User: The target is a hemerythrin domain-containing protein from Streptomyces: MGHPYRLRPFRILRSAAADRAAALREFSALLVAHSEVEEDEVHPALRRYQNVDGDDVEHGVHEHEEADEALLALLEVKDARSEEWEEKLEALVTAVNHHVDEEERPLLNDTRENVADGRRAELGKAFREARAKHLDADCGSVDHVRELVG

The starting design is a 94-residue minibinder: MEEIRELLEEIKRILRRYGRKGLLLEAMILIKNMLLFYIALGFINIGVKEAIKEALSEAEEKIDEEEDEDERDEIVEEAIEEIEEILEEFIESQ

Predicted structure:
Amino acid sequence: MGHPYRLRPFRILRSAAADRAAALREFSALLVAHSEVEEDEVHPALRRYQNVDGDDVEHGVHEHEEADEALLALLEVKDARSEEWEEKLEALVTAVNHHVDEEERPLLNDTRENVADGRRAELGKAFREARAKHLDADCGSVDHVRELVG
Amino acid sequence: MEEIRELLEEIKRILRRYGRKGLLLEAMILIKNMLLFYIALGFINIGVKEAIKEALSEAEEKIDEEEDEDERDEIVEEAIEEIEEILEEFIESQ
Repeated sequence: MGHPYRLRPFRILRSAAADRAAALREFSALLVAHSEVEEDEVHPALRRYQNVDGDDVEHGVHEHEEADEALLALLEVKDARSEEWEEKLEALVTAVNHHVDEEERPLLNDTRENVADGRRAELGKAFREARAKHLDADCGSVDHVRELVG
Repeated sequence: MEEIRELLEEIKRILRRYGRKGLLLEAMILIKNMLLFYIALGFINIGVKEAIKEALSEAEEKIDEEEDEDERDEIVEEAIEEIEEILEEFIESQ
């Protein structure tokens, strides 16, 4: 018996290449919009509070870069039913989980103690508005993700 | 409060769009990524995030065992109901 991902043969039989491609385009747009807004709006706001460790914020930025690289690798796969697609998807899942785990731990003690309720609502509004702006600009396109990776 | 309701609506949209098509793993990573933002800004806490992750994991296990598309839709809707209850209880406790 294998790892949890070996149960994916059922997924492969059920999902069409077009569904996978559509999911990836939406994925890419949402992941990129979230990352860019977090870096542009959220992290700078958190750095302004004396209790937030600058190393933790910088570490989170690094993890976004790793997720962007994994995302680009998947976006460049032409055959959505290939083993390469599954390998790159697994790498993306790993990078995103790693980012979530690494960002979550150091931020748990900082957020509710350091950000006043009114400030949180302001950041939430800025996040939603910036996210909509990035999605309207097709921020998850392969060309844009290539620019992010450099 | 508005932010938590918007989170719930986006979770519903993602699960309904992807869950029945066998793309629940993809749905789960999108949802986890969104939850990170909401935790970082203090709109939810780790307990809420863990409860939502557990509901998603249970749905994934049930869907992997279910060959019938209509039954997979029911599993997705049950997960949505559980997540809605988690978020509503959190709102009431604040």

Where do they meet?

Reply: Every structure and outcome here is computed, and none is measured. Binder helix 2 lies along a largely hydrophobic, helical surface that includes target F27, L31, H34, V100 and F127. Binder helix 1 forms salt bridges with target E26, R128 and R131. Each round alters the best design so far, called the template.

User: What do the binder substitutions E26M, N33Q and L36V do?

Reply: The predicted effect is strongly positive, and this becomes the template. Binder E26 pairs with target R11 but holds a charge against nonpolar F27 and L89. Methionine keeps those hydrophobic neighbours and adds target A23, L24 and W85, plausibly a better match. Binder Q33 touches target H34 and V100, giving up the asparagine's hydrogen bond, while V36 keeps the leucine's partners. The pose shifts, and no single substitution can take the credit.

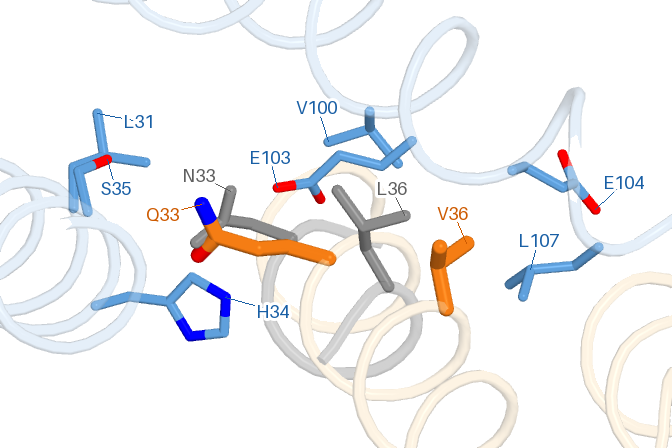
L36V and N33Q near target H34, V100 and E104, with old side chains gray, new ones orange and target residues blue. These views use one predicted model apiece and draw its polar contacts as dashes; a bond that most other predictions lack is treated as absent in the text.

User: What about E10Q, R20L, I29T and F43M?

Reply: That design comes out behind in the prediction. Binder positions 10 and 20 lose their salt bridges to target R131 and D19. Polar threonine keeps target V96 but leaves F27 and N97, and methionine lacks the phenylalanine's contacts with target R120 and G124.

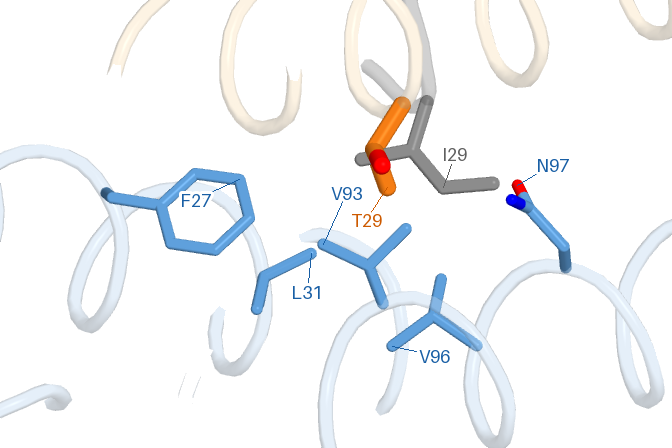
I29T beside target F27, V96 and N97.

User: How do Y18R, L23I, K32L and I46V fare?

Reply: They fall far behind in the prediction. No reliable pose emerges, so the new contacts are unknown. In the template, binder Y18 rests against target A23 and F27, and binder K32 bonds with target N97 and D101. Adding charge at the first spot and removing it at the second may both be unfavorable.

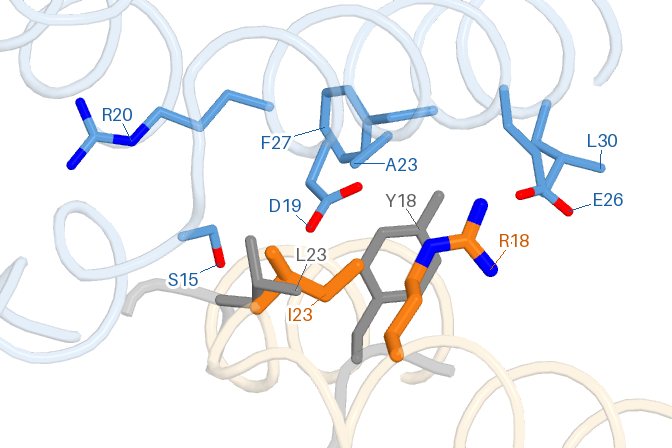
Y18R and L23I with target R20, A23 and F27.

User: And E10N, R17F, I29V and L30F?

Reply: The predicted effect is strongly negative. The first two substitutions remove salt bridges to target R131, D19 and E26. Binder V29 still reaches target F27, but F30 touches only target L30, whereas leucine also meets F27 and L31. The pose moves, perhaps because the ring is too bulky there.

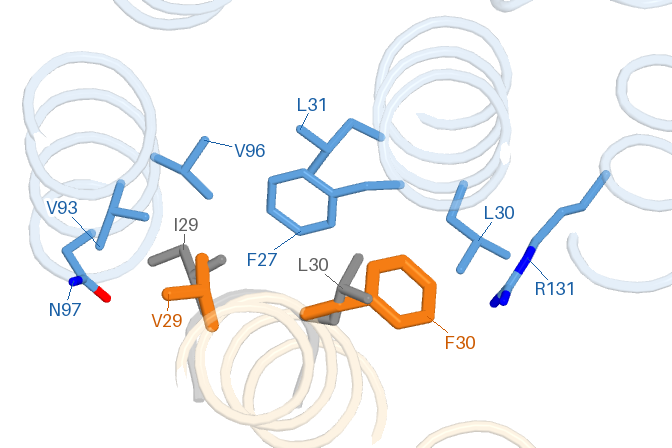
I29V and L30F near target F27, L30 and V96.

User: What happens with L30I, L41T and F43W?

Reply: The template stays, as the predicted effect is negative. Each position gives up a target contact: 30 loses L31, 41 loses L46, and 43 loses G124. A backbone hydrogen bond to target R120 also goes. Thinner packing is a plausible cause.

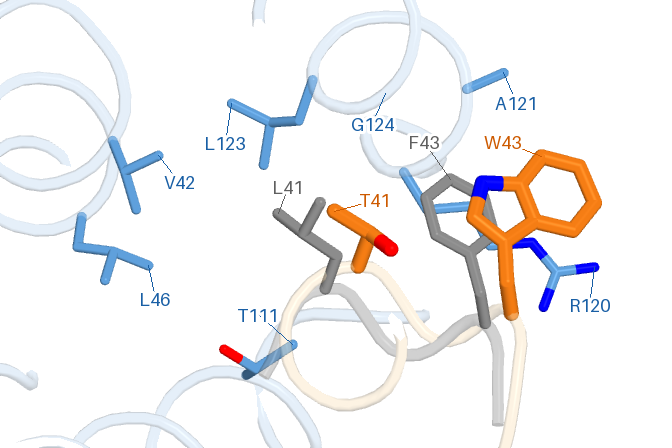
L41T and F43W near target R120, L123 and G124.

User: Suppose the substitutions are E10K, R17H, Y18L and Q33N?

Reply: The design comes out well behind in the prediction. It adopts a different pose, with binder N33 bonding to target R131 where glutamine sits by H34 and V100. Binder L18 leaves target F27 for W85, and although H17 hydrogen-bonds to target S15, the salt bridges from binder positions 10 and 17 are gone.

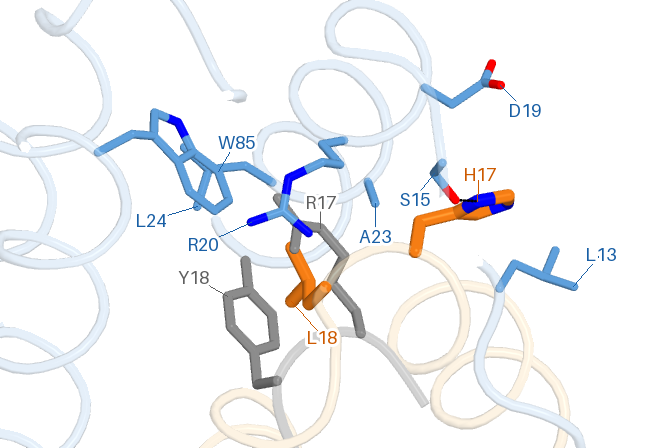
R17H and Y18L near target S15, A23 and W85, with the old binder laid onto the new pose.

User: What do M26F, I29L and Q33S give?

Reply: A large negative effect is predicted. Binder F26 keeps most of methionine's neighbours but misses target W85, and L29 trades target N97 for V93. Serine only grazes target H34 and V100, suggesting it is too short to replace glutamine.

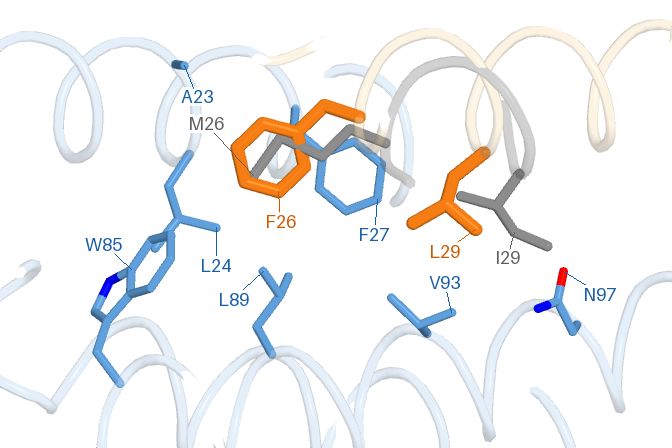
M26F and I29L among target F27, W85 and V93.

User: How about E3S, R17A and F43M?

Reply: This round ends behind in the prediction. Binder S3 makes a hydrogen bond to target R128 in place of a salt bridge, and alanine cannot pair with target D19 or E26. Binder M43 again finds no stable partner. New salt bridges from binder E6 and R13 apparently do not compensate.

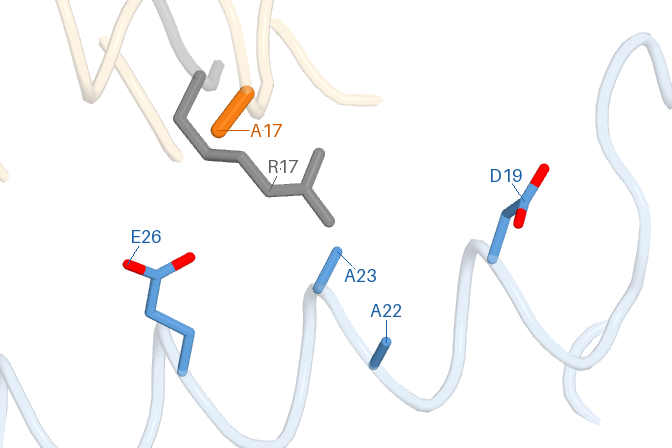
R17A beside target D19, A23 and E26.

User: And R17I, L30A and I63H?

Reply: The prediction puts them far behind. Isoleucine forfeits the arginine's salt bridges to target D19 and E26. Binder A30 keeps target F27 and L30 but loses L31, while H63 only brushes target R14. The pose also shifts, and the separate costs cannot be untangled.

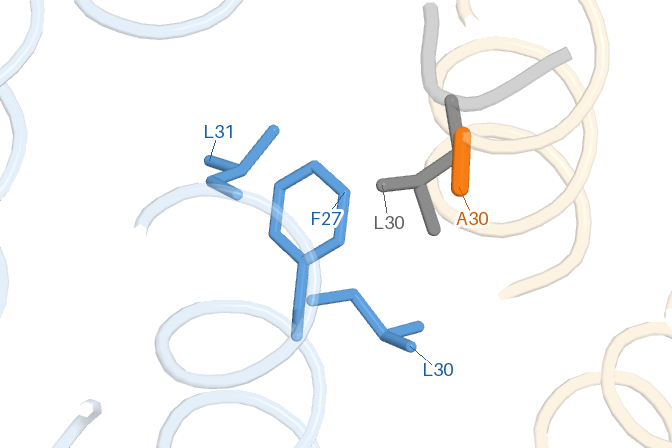
L30A facing target F27, L30 and L31.

User: What follows from M26F, Q33N, V36L and F37R?

Reply: The predicted effect is sharply negative. The binder cannot be placed with confidence, leaving only the old contacts as clues. Binder F37 lies against target H34, E38, V42 and F127, a partly hydrophobic patch that may accommodate arginine's charge poorly.

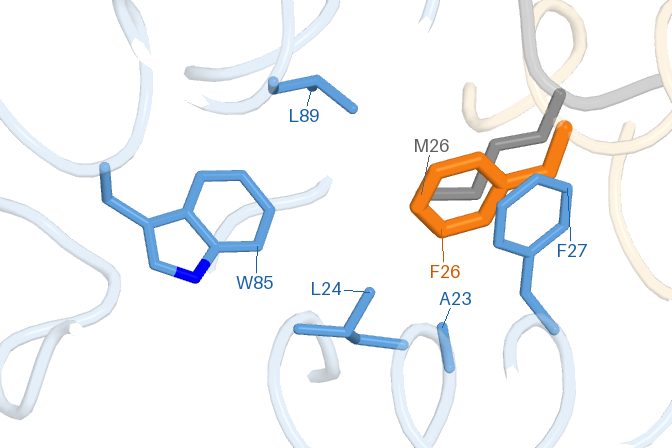
M26F with target L24, F27 and W85.

User: What about Y18M, G22E, I29V and I39A?

Reply: This design comes out ahead in the prediction and becomes the template. Binder E22 forms a salt bridge with target R20, where glycine has no lasting contact. Binder M18 lies against target E26 and F27 without the tyrosine's hydrogen bonding, V29 keeps the isoleucine's partners, and A39 withdraws from target L107. The new charge pair may help, though the pose shifts too. I29V also appears in an earlier losing round, a reminder that outcomes belong to whole combinations.

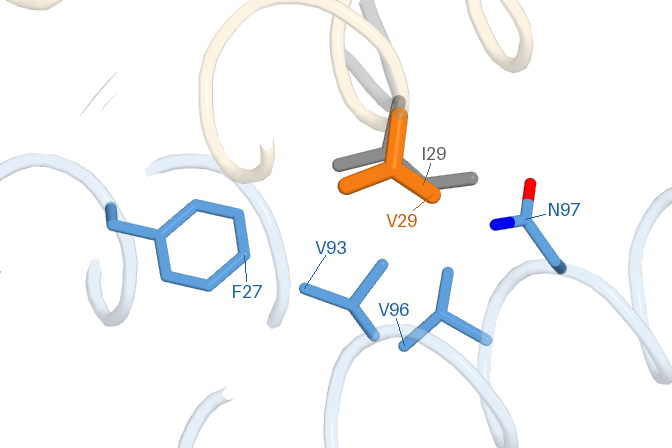
I29V beside target F27, V96 and N97.

User: How do L23N, K32R and Q33L compare with that?

Reply: Their predicted effect is negative. Binder R32 adds a salt bridge to target E104 and L33 keeps the glutamine's neighbours, so those contacts do not explain it. A likelier cost is at target R20, which loses both its packing with binder position 23 and its salt bridge with binder E22.

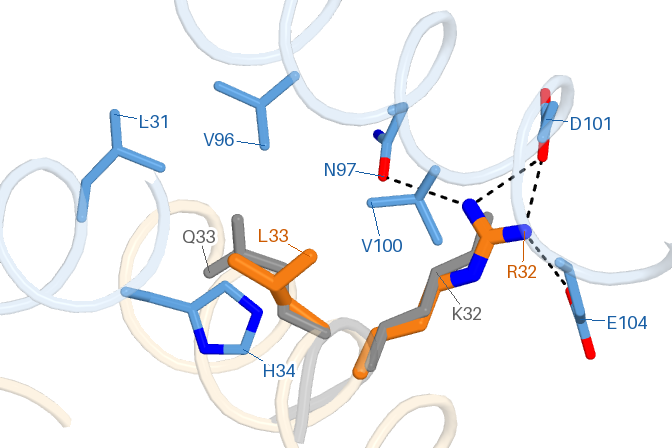
K32R and Q33L near target H34, D101 and E104.

User: What do L30A, F37M and F43Y do?

Reply: The predicted effect is positive, and all three enter the template. Flexible M37 keeps target H34, V42 and F127 and also reaches E38 and L107. Binder Y43, now carrying a hydroxyl, hydrogen-bonds to the backbone of target G124 and K125 and leans on R128. Binder A30 retains only target F27, so gains at the other positions may outweigh its reduced packing.

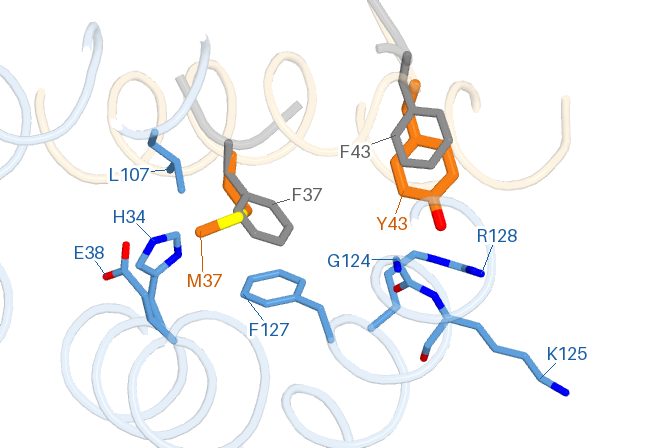
F37M and F43Y among target H34, G124, F127 and R128.

User: And E22A, L23Q and I63T?

Reply: They come out behind in the prediction. In this template, binder E22 hydrogen-bonds to target S15 and pairs with R20, which alanine's side chain cannot do. Binder Q23 only skims target R20 and A23, where leucine packs. Binder position 63 has no consistent contact before or after.

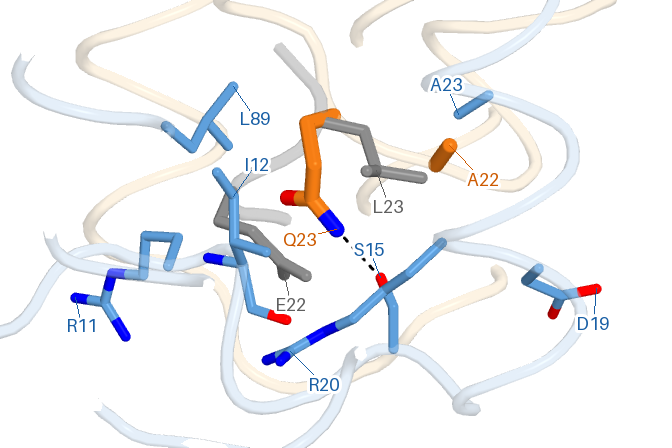
L23Q and E22A near target S15, R20 and A23.

User: What is the result of E6D, E10V, L25I and Y43R?

Reply: A strongly negative effect is predicted. Shorter D6 and uncharged V10 lose the salt bridges to target R128 and R131. Binder R43 touches target A121 but lacks the tyrosine's hydrogen bonds. Binder I25 moves from target L7 to L89 and V93, seemingly without offsetting those losses.

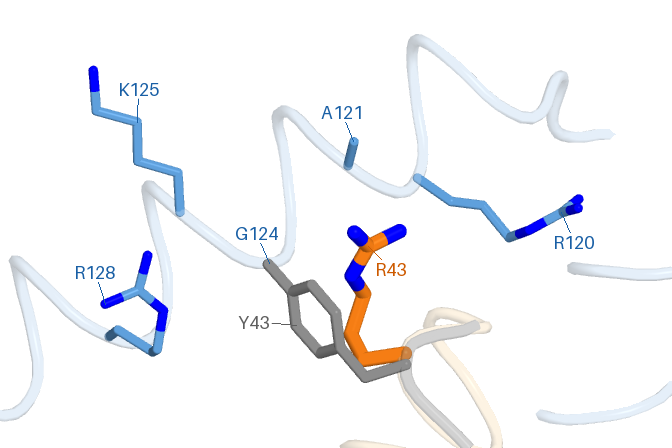
Y43R beside target A121, G124 and K125.

User: How do E22Y, Q33L and K49F fare?

Reply: That design lands far behind in the prediction. Binder Y22 leaves target S15 and R20 for E86, L89 and E90, and F49 loses the lysine's salt bridge to target E104. Binder L33 adds packing with target V96 and V100, so the lost charge pairs may matter more than the added hydrophobic contact.

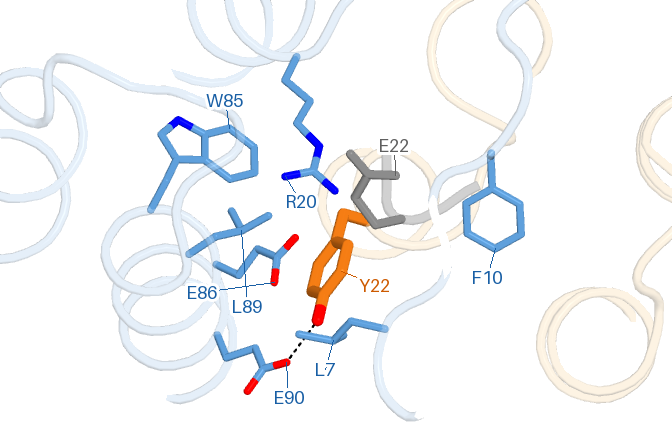
E22Y near target R20, E86 and E90.

User: What about E3A, R20Y and Q33N?

Reply: The predicted effect is heavily negative. Binder A3 still touches target R128 but cannot form a salt bridge. Binder Y20 gains target R20, W85 and E86, and N33 hydrogen-bonds to target H34. However, the pose shifts and binder E22 loses its pairing with target R20, so these local gains may come at the expense of the wider fit.

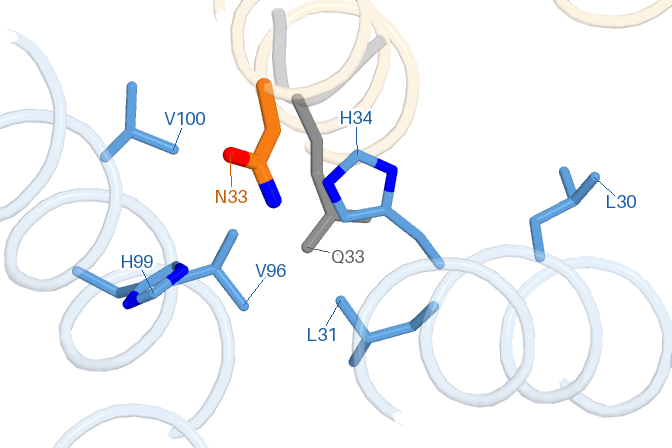
Q33N beside target H34 and V100.

User: Which design is best overall?

Reply: The template carrying Y18M, G22E, E26M, I29V, L30A, N33Q, L36V, F37M, I39A and F43Y. It comes out far ahead of the start in the prediction, with a confidently modelled interface.

Its sequence is: MEEIRELLEEIKRILRRMGRKELLLMAMVAIKQMLVMYAALGYINIGVKEAIKEALSEAEEKIDEEEDEDERDEIVEEAIEEIEEILEEFIESQ

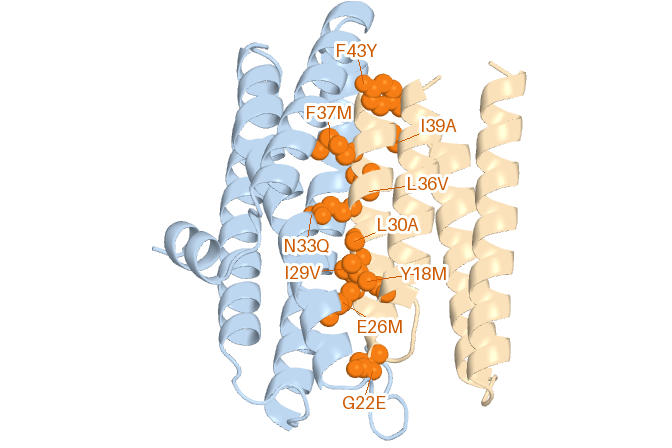
The whole final complex, with the target pale blue, the binder pale orange and side chains that differ from the start as orange spheres.

User: What does this target want from a binder?

Reply: The predictions favor a mostly nonpolar helix 2 with modest or flexible side chains, although grouped substitutions make each preference an inference. Binder M26 fits among target F27, W85 and L89, V29 and A30 meet target F27, V36 covers target V100, and M37 and L41 reach target F127. Beside target H34, glutamine is favored at binder position 33. At position 43, tyrosine offers both a ring and hydrogen bonding to the target backbone.

Around that core, the predictions favor complementary charges. Binder glutamates 3, 6 and 10 face target R128 and R131, and binder E22 faces target R20. Binder R17, K32 and K49 pair with target E26, D101 and E104, respectively.

They disfavor combinations that strip those charges, put phenylalanine at binder position 26 or 30, shorten Q33, or place arginine at 18, 37 or 43.